Target, a HicB family antitoxin from the Terrabacteria group: MKLDDALKATYPITIIPAQEGGYVAVFPDLPGLLTQAETLEELMVMAEDAKRGWMEVVSAQGQDIPAPGSGGDVDTYSGKFNLRVPKTLHRDLARRAEREGVSLNQWAVTLLAEGNRAG

Starting nanobody: EVQLVESGGGLVQPGGSLRLSCAASGFNFRFYIMSWVRQAPGKGLEWVSYIMDLLGLTNYADSVKGRFTISRDNSKNTLYLQMNSLRAEDTASYYCARTPTTFLFRAVWGQGTLVTVSS

Predicted complex (target, then binder):
Amino acid sequence: MKLDDALKATYPITIIPAQEGGYVAVFPDLPGLLTQAETLEELMVMAEDAKRGWMEVVSAQGQDIPAPGSGGDVDTYSGKFNLRVPKTLHRDLARRAEREGVSLNQWAVTLLAEGNRAG
Amino acid sequence: EVQLVESGGGLVQPGGSLRLSCAASGFNFRFYIMSWVRQAPGKGLEWVSYIMDLLGLTNYADSVKGRFTISRDNSKNTLYLQMNSLRAEDTASYYCARTPTTFLFRAVWGQGTLVTVSS
């Protein structure tokens, strides 16, 4: 995205409370940007300022700013991982995949995507 | 008033070691990201390392990985840089910086301390 469009967009923010006080903000779609503060009020002010500063630096380097929901680094993932499930769940998934006319893998991907989005 | 005072620079032979210190005052040291940044003669600023206490994170420029170690002592409000296996390329003024984020933005700087690596 161009700087002007990115400044108007809404980027998700993750707040991580530290065990012994203080807070960290992460913007999942803006790689390498972490901000910390003692209180949530301070953090929200600092994180917004930092987001704008980060976008200005990236734009000045001639790079496009990642869009909200882009994941930032999706190309570093292979798309493959190993999963172990209880035998009863495995059978239920296999039976449902047959009914739906898709492979077990395709059915499992559908359910994971729906569950991840539903939150 | 926020103050950062670096010390520990000097002349050292290649392969030698130095430990830099940065005494901090005027802010709650624990809740800020602290960084080392260097400037070789006639060159621009080069980020060296940061330490983020709230998440226990450290990071290093590739040029110093494995040779330099950043640390902090919150009871003394002091930031450290242990520099081992020094090379002529490490000759620079070294600055302590306080930032709210993991990139150099809204930084408060010290005066610097000179490290010269020469035979």
């Amino acid at each position: 995205m161009k700087l002007d469009d990115a400044l108007k967009a809404t980027y998700p923010i993750t707040i991580i409370p530290a065990q012994e006080g203080g807070y960290v903000a992460v913007f999942p779609d803006l790689p390498g940007l972490l901000t910390q503060a003692e209180t949530l009020e301070e953090l929200m002010v600092m994180a917004e300022d930092a987001k704008r500063g980060w976008m200005e630096v990236v734009s000045a380097q001639g790079q496009d700013i990642p869009a909200p929901g882009s994941g930032g680094d999706v190309d570093t993932y292979s798309g493959k991982f190993n999963l172990r499930v209880p035998k009863t769940l495995h059978r239920d998934l296999a039976r449902r995949a047959e009914r739906e006319g898709v492979s077990l893998n395709q059915w499992a991907v559908t359910l994971l995507a729906e569950g991840n989005r539903a939150g | 008033e926020v103050q950062l005072v670096e010390s520990g620079g000097g002349l050292v032979q290649p392969g030698g070691s130095l430990r830099l210190s940065c005494a901090a005052s005027g802010f709650n040291f624990r809740f800020y990201i602290m960084s080392w940044v260097r400037q070789a003669p006639g060159k621009g600023l080069e980020w060296v390392s940061y330490i983020m206490d709230l998440l226990g994170l450290t990071n290093y420029a590739d040029s110093v990985k494995g040779r330099f170690t950043i640390s902090r002592d919150n009871s003394k409000n002091t930031l450290y840089l242990q520099m081992n296996s020094l090379r002529a390329e490490d000759t620079a003024s070294y600055y302590c910086a306080r930032t709210p984020t993991t990139f150099l933005f809204r930084a408060v700087w010290g005066q610097g301390t000179l490290v010269t690596v020469s035979s």

The site combined a target strand carrying Thr35 and Gln36, neighbouring Ala18, Val24, Leu33 and Leu34, and a helix bearing Asp49, Ala50, Gly53 and Trp54. The binder's CDR1 and CDR2 loops lay around target Val24 and Gln36, while CDR3 paired with the target backbone and reached the helix. Residues are numbered sequentially along each chain, without an antibody numbering scheme. All structures and binding outcomes here came from a prediction model, and none was measured.

## Variant 1: Met52Phe + Leu54Phe

Both original CDR2 residues touched target Val24 and Gln36, with Met52 also reaching Leu34, and Leu54 reaching Ala18 and Gly22. Predicted binding was far weaker. No reliable pose emerged, perhaps because two rigid rings crowded the same patch.

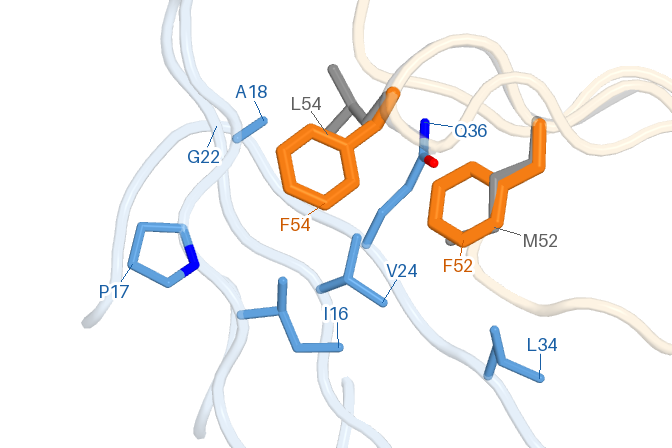
Met52Phe + Leu54Phe overlaid on the earlier pose near target Val24 and Gln36, with old side chains gray, new ones orange and target residues blue. Dashes in these pictures mark polar contacts in a single prediction; the description keeps to bonds found in a majority of the models.

## Variant 2: Ile33Tyr + Thr101His

Binder Ile33 had rested on target Gln36, and Thr101 on Thr35 and Ala50. The modelled interaction got weaker. Both new residues hydrogen-bonded to target Thr35, and His101 also to Asp49, but CDR2 lost contact with target Ala18 and Met52 with Leu34. The larger side chains may have displaced their neighbours.

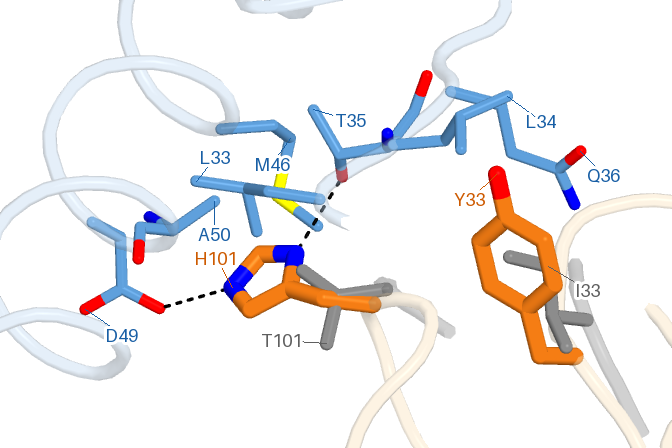
Ile33Tyr + Thr101His beside target Thr35, Gln36 and Asp49.

## Variant 3: Thr101Arg + Phe103Gly

Alongside Thr101 in CDR3, Phe103 had covered target Leu33, Gly53 and Trp54. This variant was less likely to bind, by the model, and could not be placed with confidence. Glycine probably left that hydrophobic patch bare, though arginine's bulk could also have interfered.

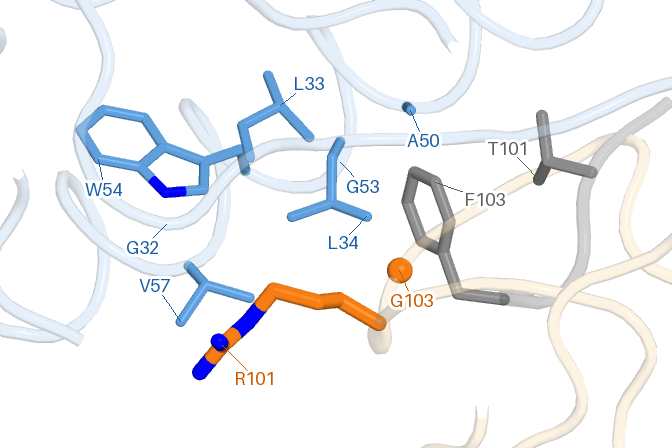
Thr101Arg + Phe103Gly near target Leu33, Ala50 and Trp54.

## Variant 4: Thr101Asn + Arg106Asn

Binder Thr101 had touched target Thr35 and Ala50, while Arg106 formed a salt bridge with Asp49. Predicted binding was stronger, making this the best design so far. Asn101 kept threonine's contacts, and Asn106 only grazed target Asp49. Binder Phe105 moved onto target Trp54 and Val57, so repacking may have offset the lost salt bridge.

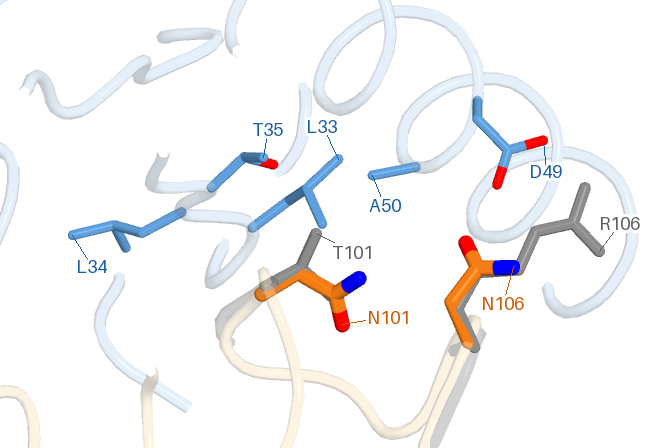
Thr101Asn + Arg106Asn near target Thr35, Asp49 and Ala50, with the old binder overlaid on the new pose.

## Variant 5: Leu54Asn + Phe103Thr

In the updated design, Leu54 sat against target Ala18, Val24 and Gln36, and Phe103 against Gly32, Leu33 and Trp54. The variant was expected to be a much weaker binder. It had no dependable pose, plausibly because two hydrophobic contacts became polar at once.

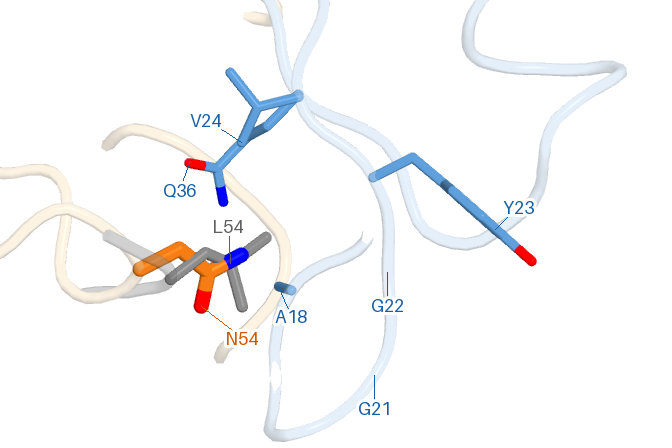
Leu54Asn near target Ala18, Val24 and Gln36.

## Variant 6: Leu54Asp + Asn106Lys

Binder Leu54 had occupied the patch around target Val24, while Asn106 scarcely reached Asp49. The modelled interaction got far weaker, and the binder's position was unresolved. Lysine could in principle pair with target Asp49, so the likelier cost was stripping water from a charged aspartate at a nonpolar surface.

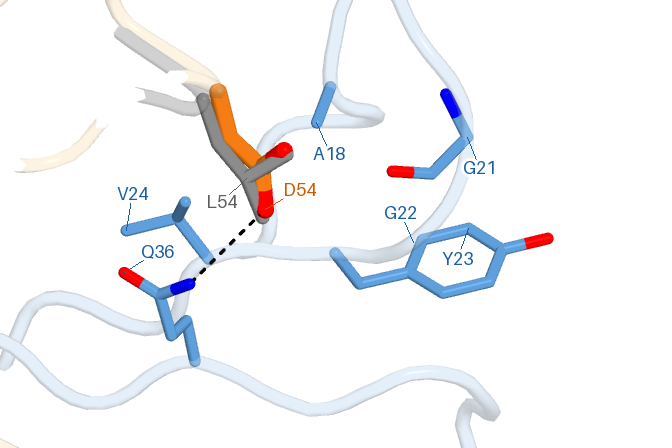
Leu54Asp beside target Ala18, Gly22 and Val24.

## Variant 7: Asn28Thr + Phe103Lys

Binder Asn28 had brushed target Glu38, and Phe103 had lain over Gly32, Leu33 and Trp54. By the model, binding became less likely. Thr28 made no lasting contact, and Lys103 kept target Gly32 and Leu33 but lost Trp54. A charged tip probably suited that aromatic surface poorly.

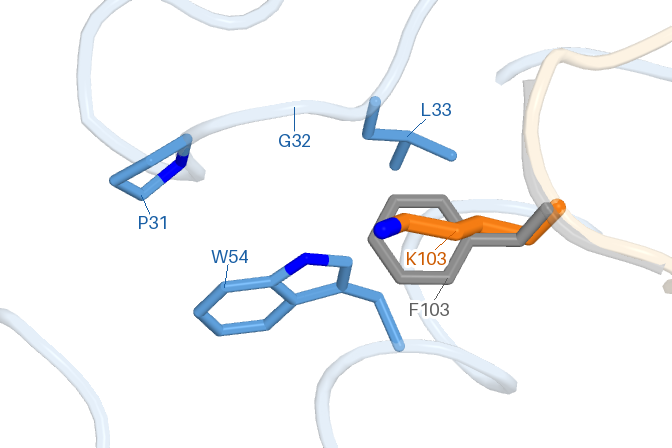
Phe103Lys near target Gly32, Leu33 and Trp54.

## Variant 8: Phe31Leu + Pro100Leu

Binder Phe31 had touched target Gly21, Gly22 and Glu38, and Pro100 had touched Met46; both hydrogen-bonded to Gln36 through their backbones. Predicted binding was essentially unchanged, and the mutations were not kept. Leu31 lost the two glycines, while Leu100 added packing on target Gln36. Both backbone bonds survived, which may explain the tolerance.

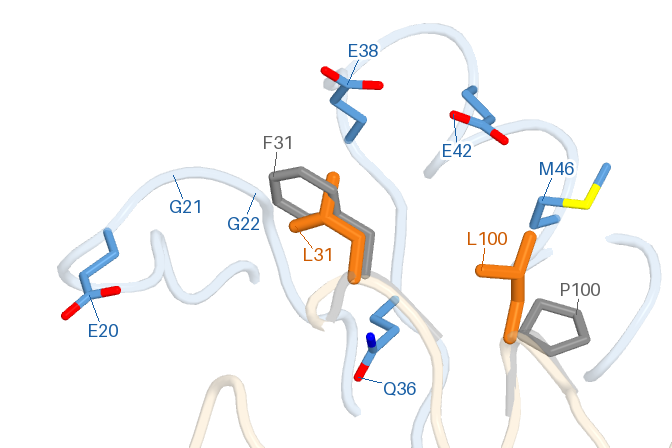
Phe31Leu + Pro100Leu around target Gln36, Glu38 and Met46.

## Variant 9: Tyr50Ile + Leu57Ile

Binder Tyr50 had no persistent target contact, and Leu57 only skimmed target Leu34. A weaker binder was expected from this pair. The isoleucines were equally detached, although binder Arg30 lost a salt bridge to target Glu20. The contacts at the mutated positions did not explain the decline.

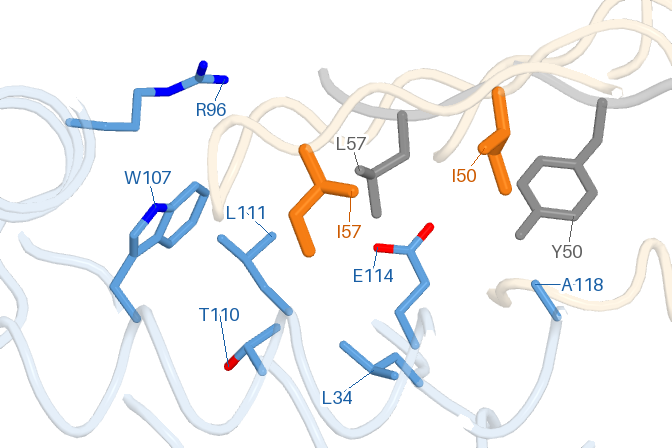
Tyr50Ile + Leu57Ile, shown with target residues including Leu34, Arg96 and Trp107.

## Variant 10: Leu54Phe + Phe105Tyr

Binder Leu54 had contacted target Ala18, Val24 and Gln36, while Phe105 spanned Ala50, Gly53, Trp54 and Val57. Predicted binding was much weaker. The pose shifted: Phe54 left target Gln36 and reached Ile16 and Pro17, and Tyr105 exchanged Trp54 and Val57 for Asp49. The ring at 54 may have been too large to sit where leucine did.

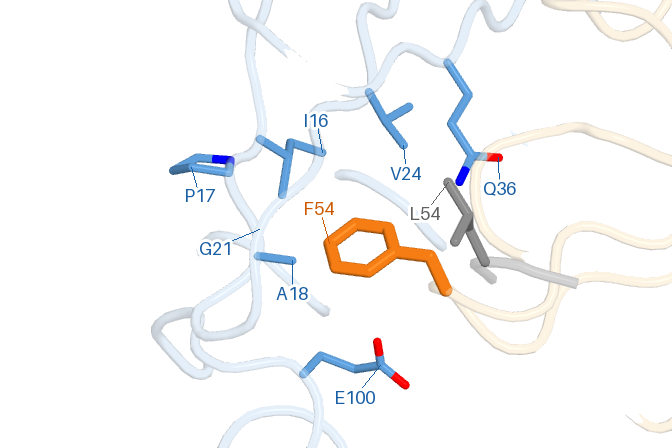
Leu54Phe near target Ile16, Pro17, Ala18 and Val24.

## Variant 11: Leu54Val + Leu57Arg

In CDR2, Leu54 had nestled against target Ala18, Val24 and Gln36, with Leu57 at the fringe of Leu34. The modelled interaction weakened. Val54 retained all three partners and Arg57 settled on target Leu34, so no lost contact accounted for this. Shorter valine may have fitted less snugly, or arginine's charge may have been unwelcome.

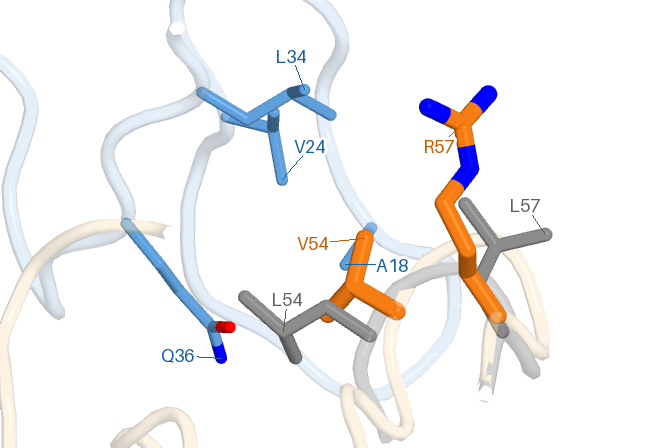
Leu54Val + Leu57Arg near target Val24, Leu34 and Gln36, with the old binder overlaid on the new pose.

## Variant 12: Pro100Met + Phe105Tyr

Binder Pro100 had paired with the backbone of target Gln36 and touched Met46, while Phe105 lay along the helix. The model rated binding about equally likely, so neither mutation was retained. Met100 added target Ala37 and Glu42, and Tyr105 hydrogen-bonded to Asp49 but left Trp54 and Val57. Gains and losses apparently balanced, hinting that Leu54Phe was the larger problem in variant 10.

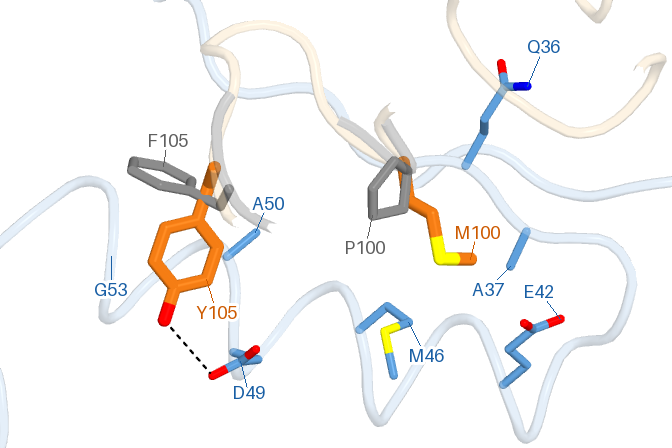
Pro100Met + Phe105Tyr near target Glu42, Met46 and Asp49.

## Variant 13: Pro100Ser + Phe103Ile

Binder Pro100 had engaged target Gln36 and Met46, and Phe103 had covered Gly32, Leu33 and Trp54. The modelled interaction got stronger, and this became the best design so far. Ser100 preserved proline's contacts, while Ile103 kept target Leu33 and Trp54. A compact hydrophobic side chain or a more flexible backbone may have seated CDR3 better, but neither mutation was tested alone.

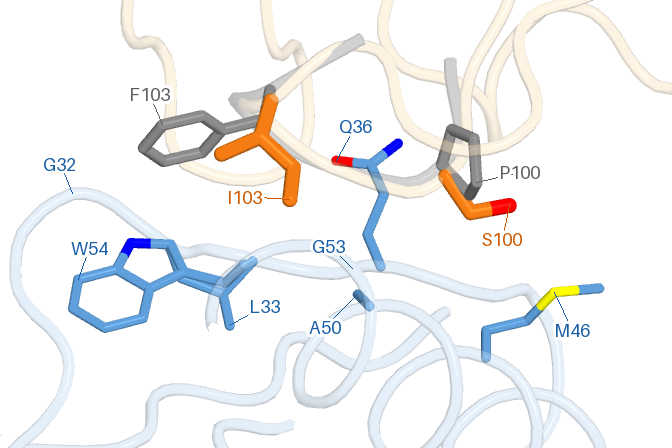
Pro100Ser + Phe103Ile near target Leu33, Gln36, Met46 and Trp54.

## Variant 14: Arg30Ser + Leu54Pro

Binder Arg30 had leaned on target Glu20 and hydrogen-bonded to the Gly21 backbone; Leu54 touched Ala18, Gly22, Val24 and Gln36. Binding was far less likely, by the model. Pro54 lost target Gly22 and Val24, and a backbone bond to Gln36 now came from binder Ser30 instead of Phe31. Proline may have distorted CDR2 while serine gave up arginine's reach.

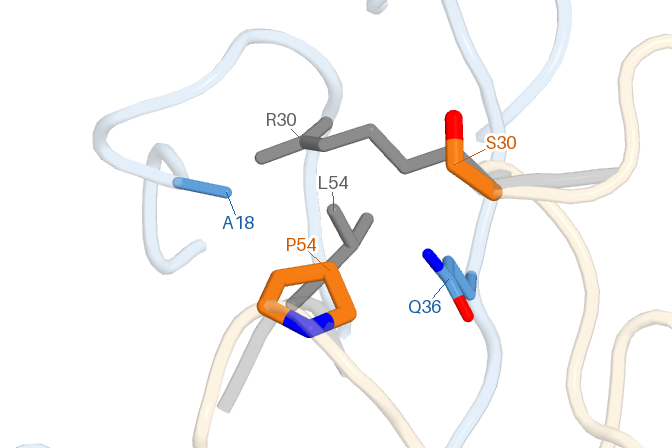
Arg30Ser + Leu54Pro near target Ala18 and Gln36, with the old binder overlaid on the new pose.

## Variant 15: Phe105Leu + Asn106Arg

Binder Phe105 now rested on target Asp49 and Gly53, and Asn106 had no stable partner. The variant was expected to be a stronger binder and took over as the best design so far. Leu105 touched target Asp49, the restored Arg106 formed its salt bridge again, and Ile103 gained target Gly53. Charge pairing and a smaller neighbour could both have helped, although variant 4 had improved without this bridge.

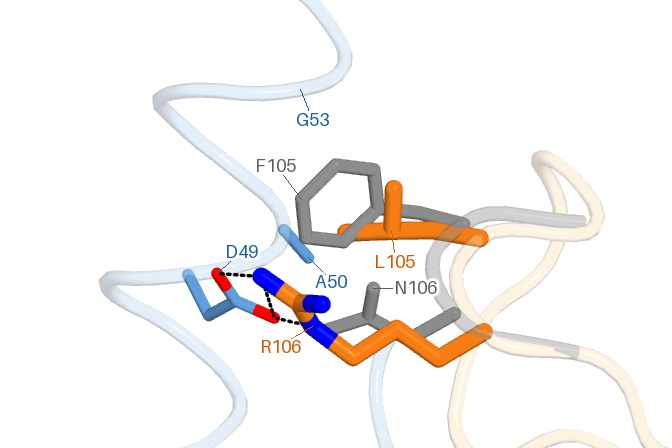
Phe105Leu + Asn106Arg beside target Asp49, Ala50 and Gly53.

## Variant 16: Asn28Thr + Ile103Pro

Binder Asn28 had made only glancing contact with target Glu38, whereas Ile103 fitted against Leu33, Gly53 and Trp54. Predicted binding fell sharply, and no convincing pose was found. Proline probably covered less of the patch and constrained the backbone next to binder Thr102, which hydrogen-bonded to target Gly32 and Leu34.

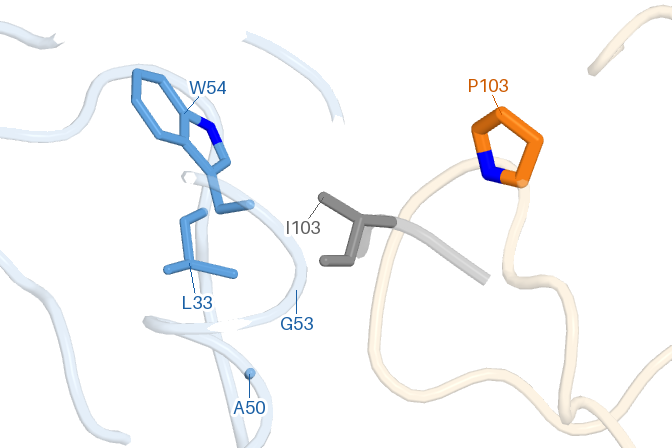
Ile103Pro overlaid on the earlier pose near target Leu33, Gly53 and Trp54.

## The resulting design

Variant 15 was the best overall, carrying Pro100Ser + Thr101Asn + Phe103Ile + Phe105Leu relative to the start. Its predicted binding was far stronger than the starting design's, with moderate confidence in the modelled interface.

Final sequence: EVQLVESGGGLVQPGGSLRLSCAASGFNFRFYIMSWVRQAPGKGLEWVSYIMDLLGLTNYADSVKGRFTISRDNSKNTLYLQMNSLRAEDTASYYCARTSNTILLRAVWGQGTLVTVSS

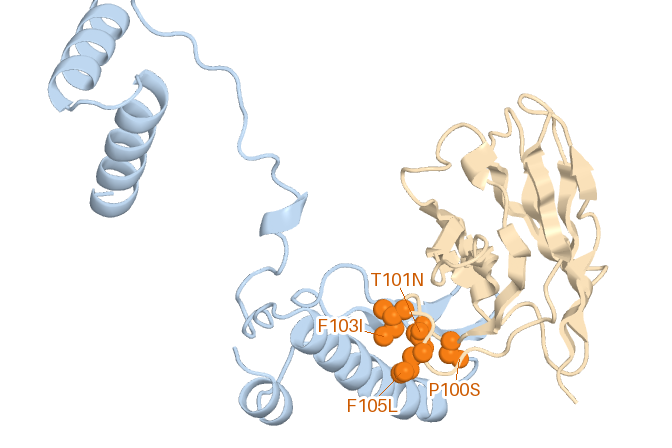
The final complex, with the target pale blue, the binder pale orange and side chains that differ from the start as orange spheres.

## What this target wants

The predictions favored two hydrophobic anchors of moderate size. One was binder Leu54, flanked by Met52 and Leu55, on the patch around target Ala18 and Val24. The other was Ile103 against target Leu33, Gly53 and Trp54, where phenylalanine also served.

Between them, binder positions 31 and 100 hydrogen-bonded through their backbones to target Gln36, and Thr102 bonded to the Gly32 and Leu34 backbone. Position 100 accepted varied side chains, with serine in the best design. Near the helix, the model favored a modest polar residue at 101, leucine at 105 and arginine at 106 facing target Asp49.

The predictions disfavored every replacement tried for Leu54, whether larger, smaller, polar or charged, as well as glycine, threonine, lysine or proline at 103 and bulky residues at 101. Because mutations always came in pairs, these preferences remain inferences, best supported at 54 and 103, where the pattern recurred.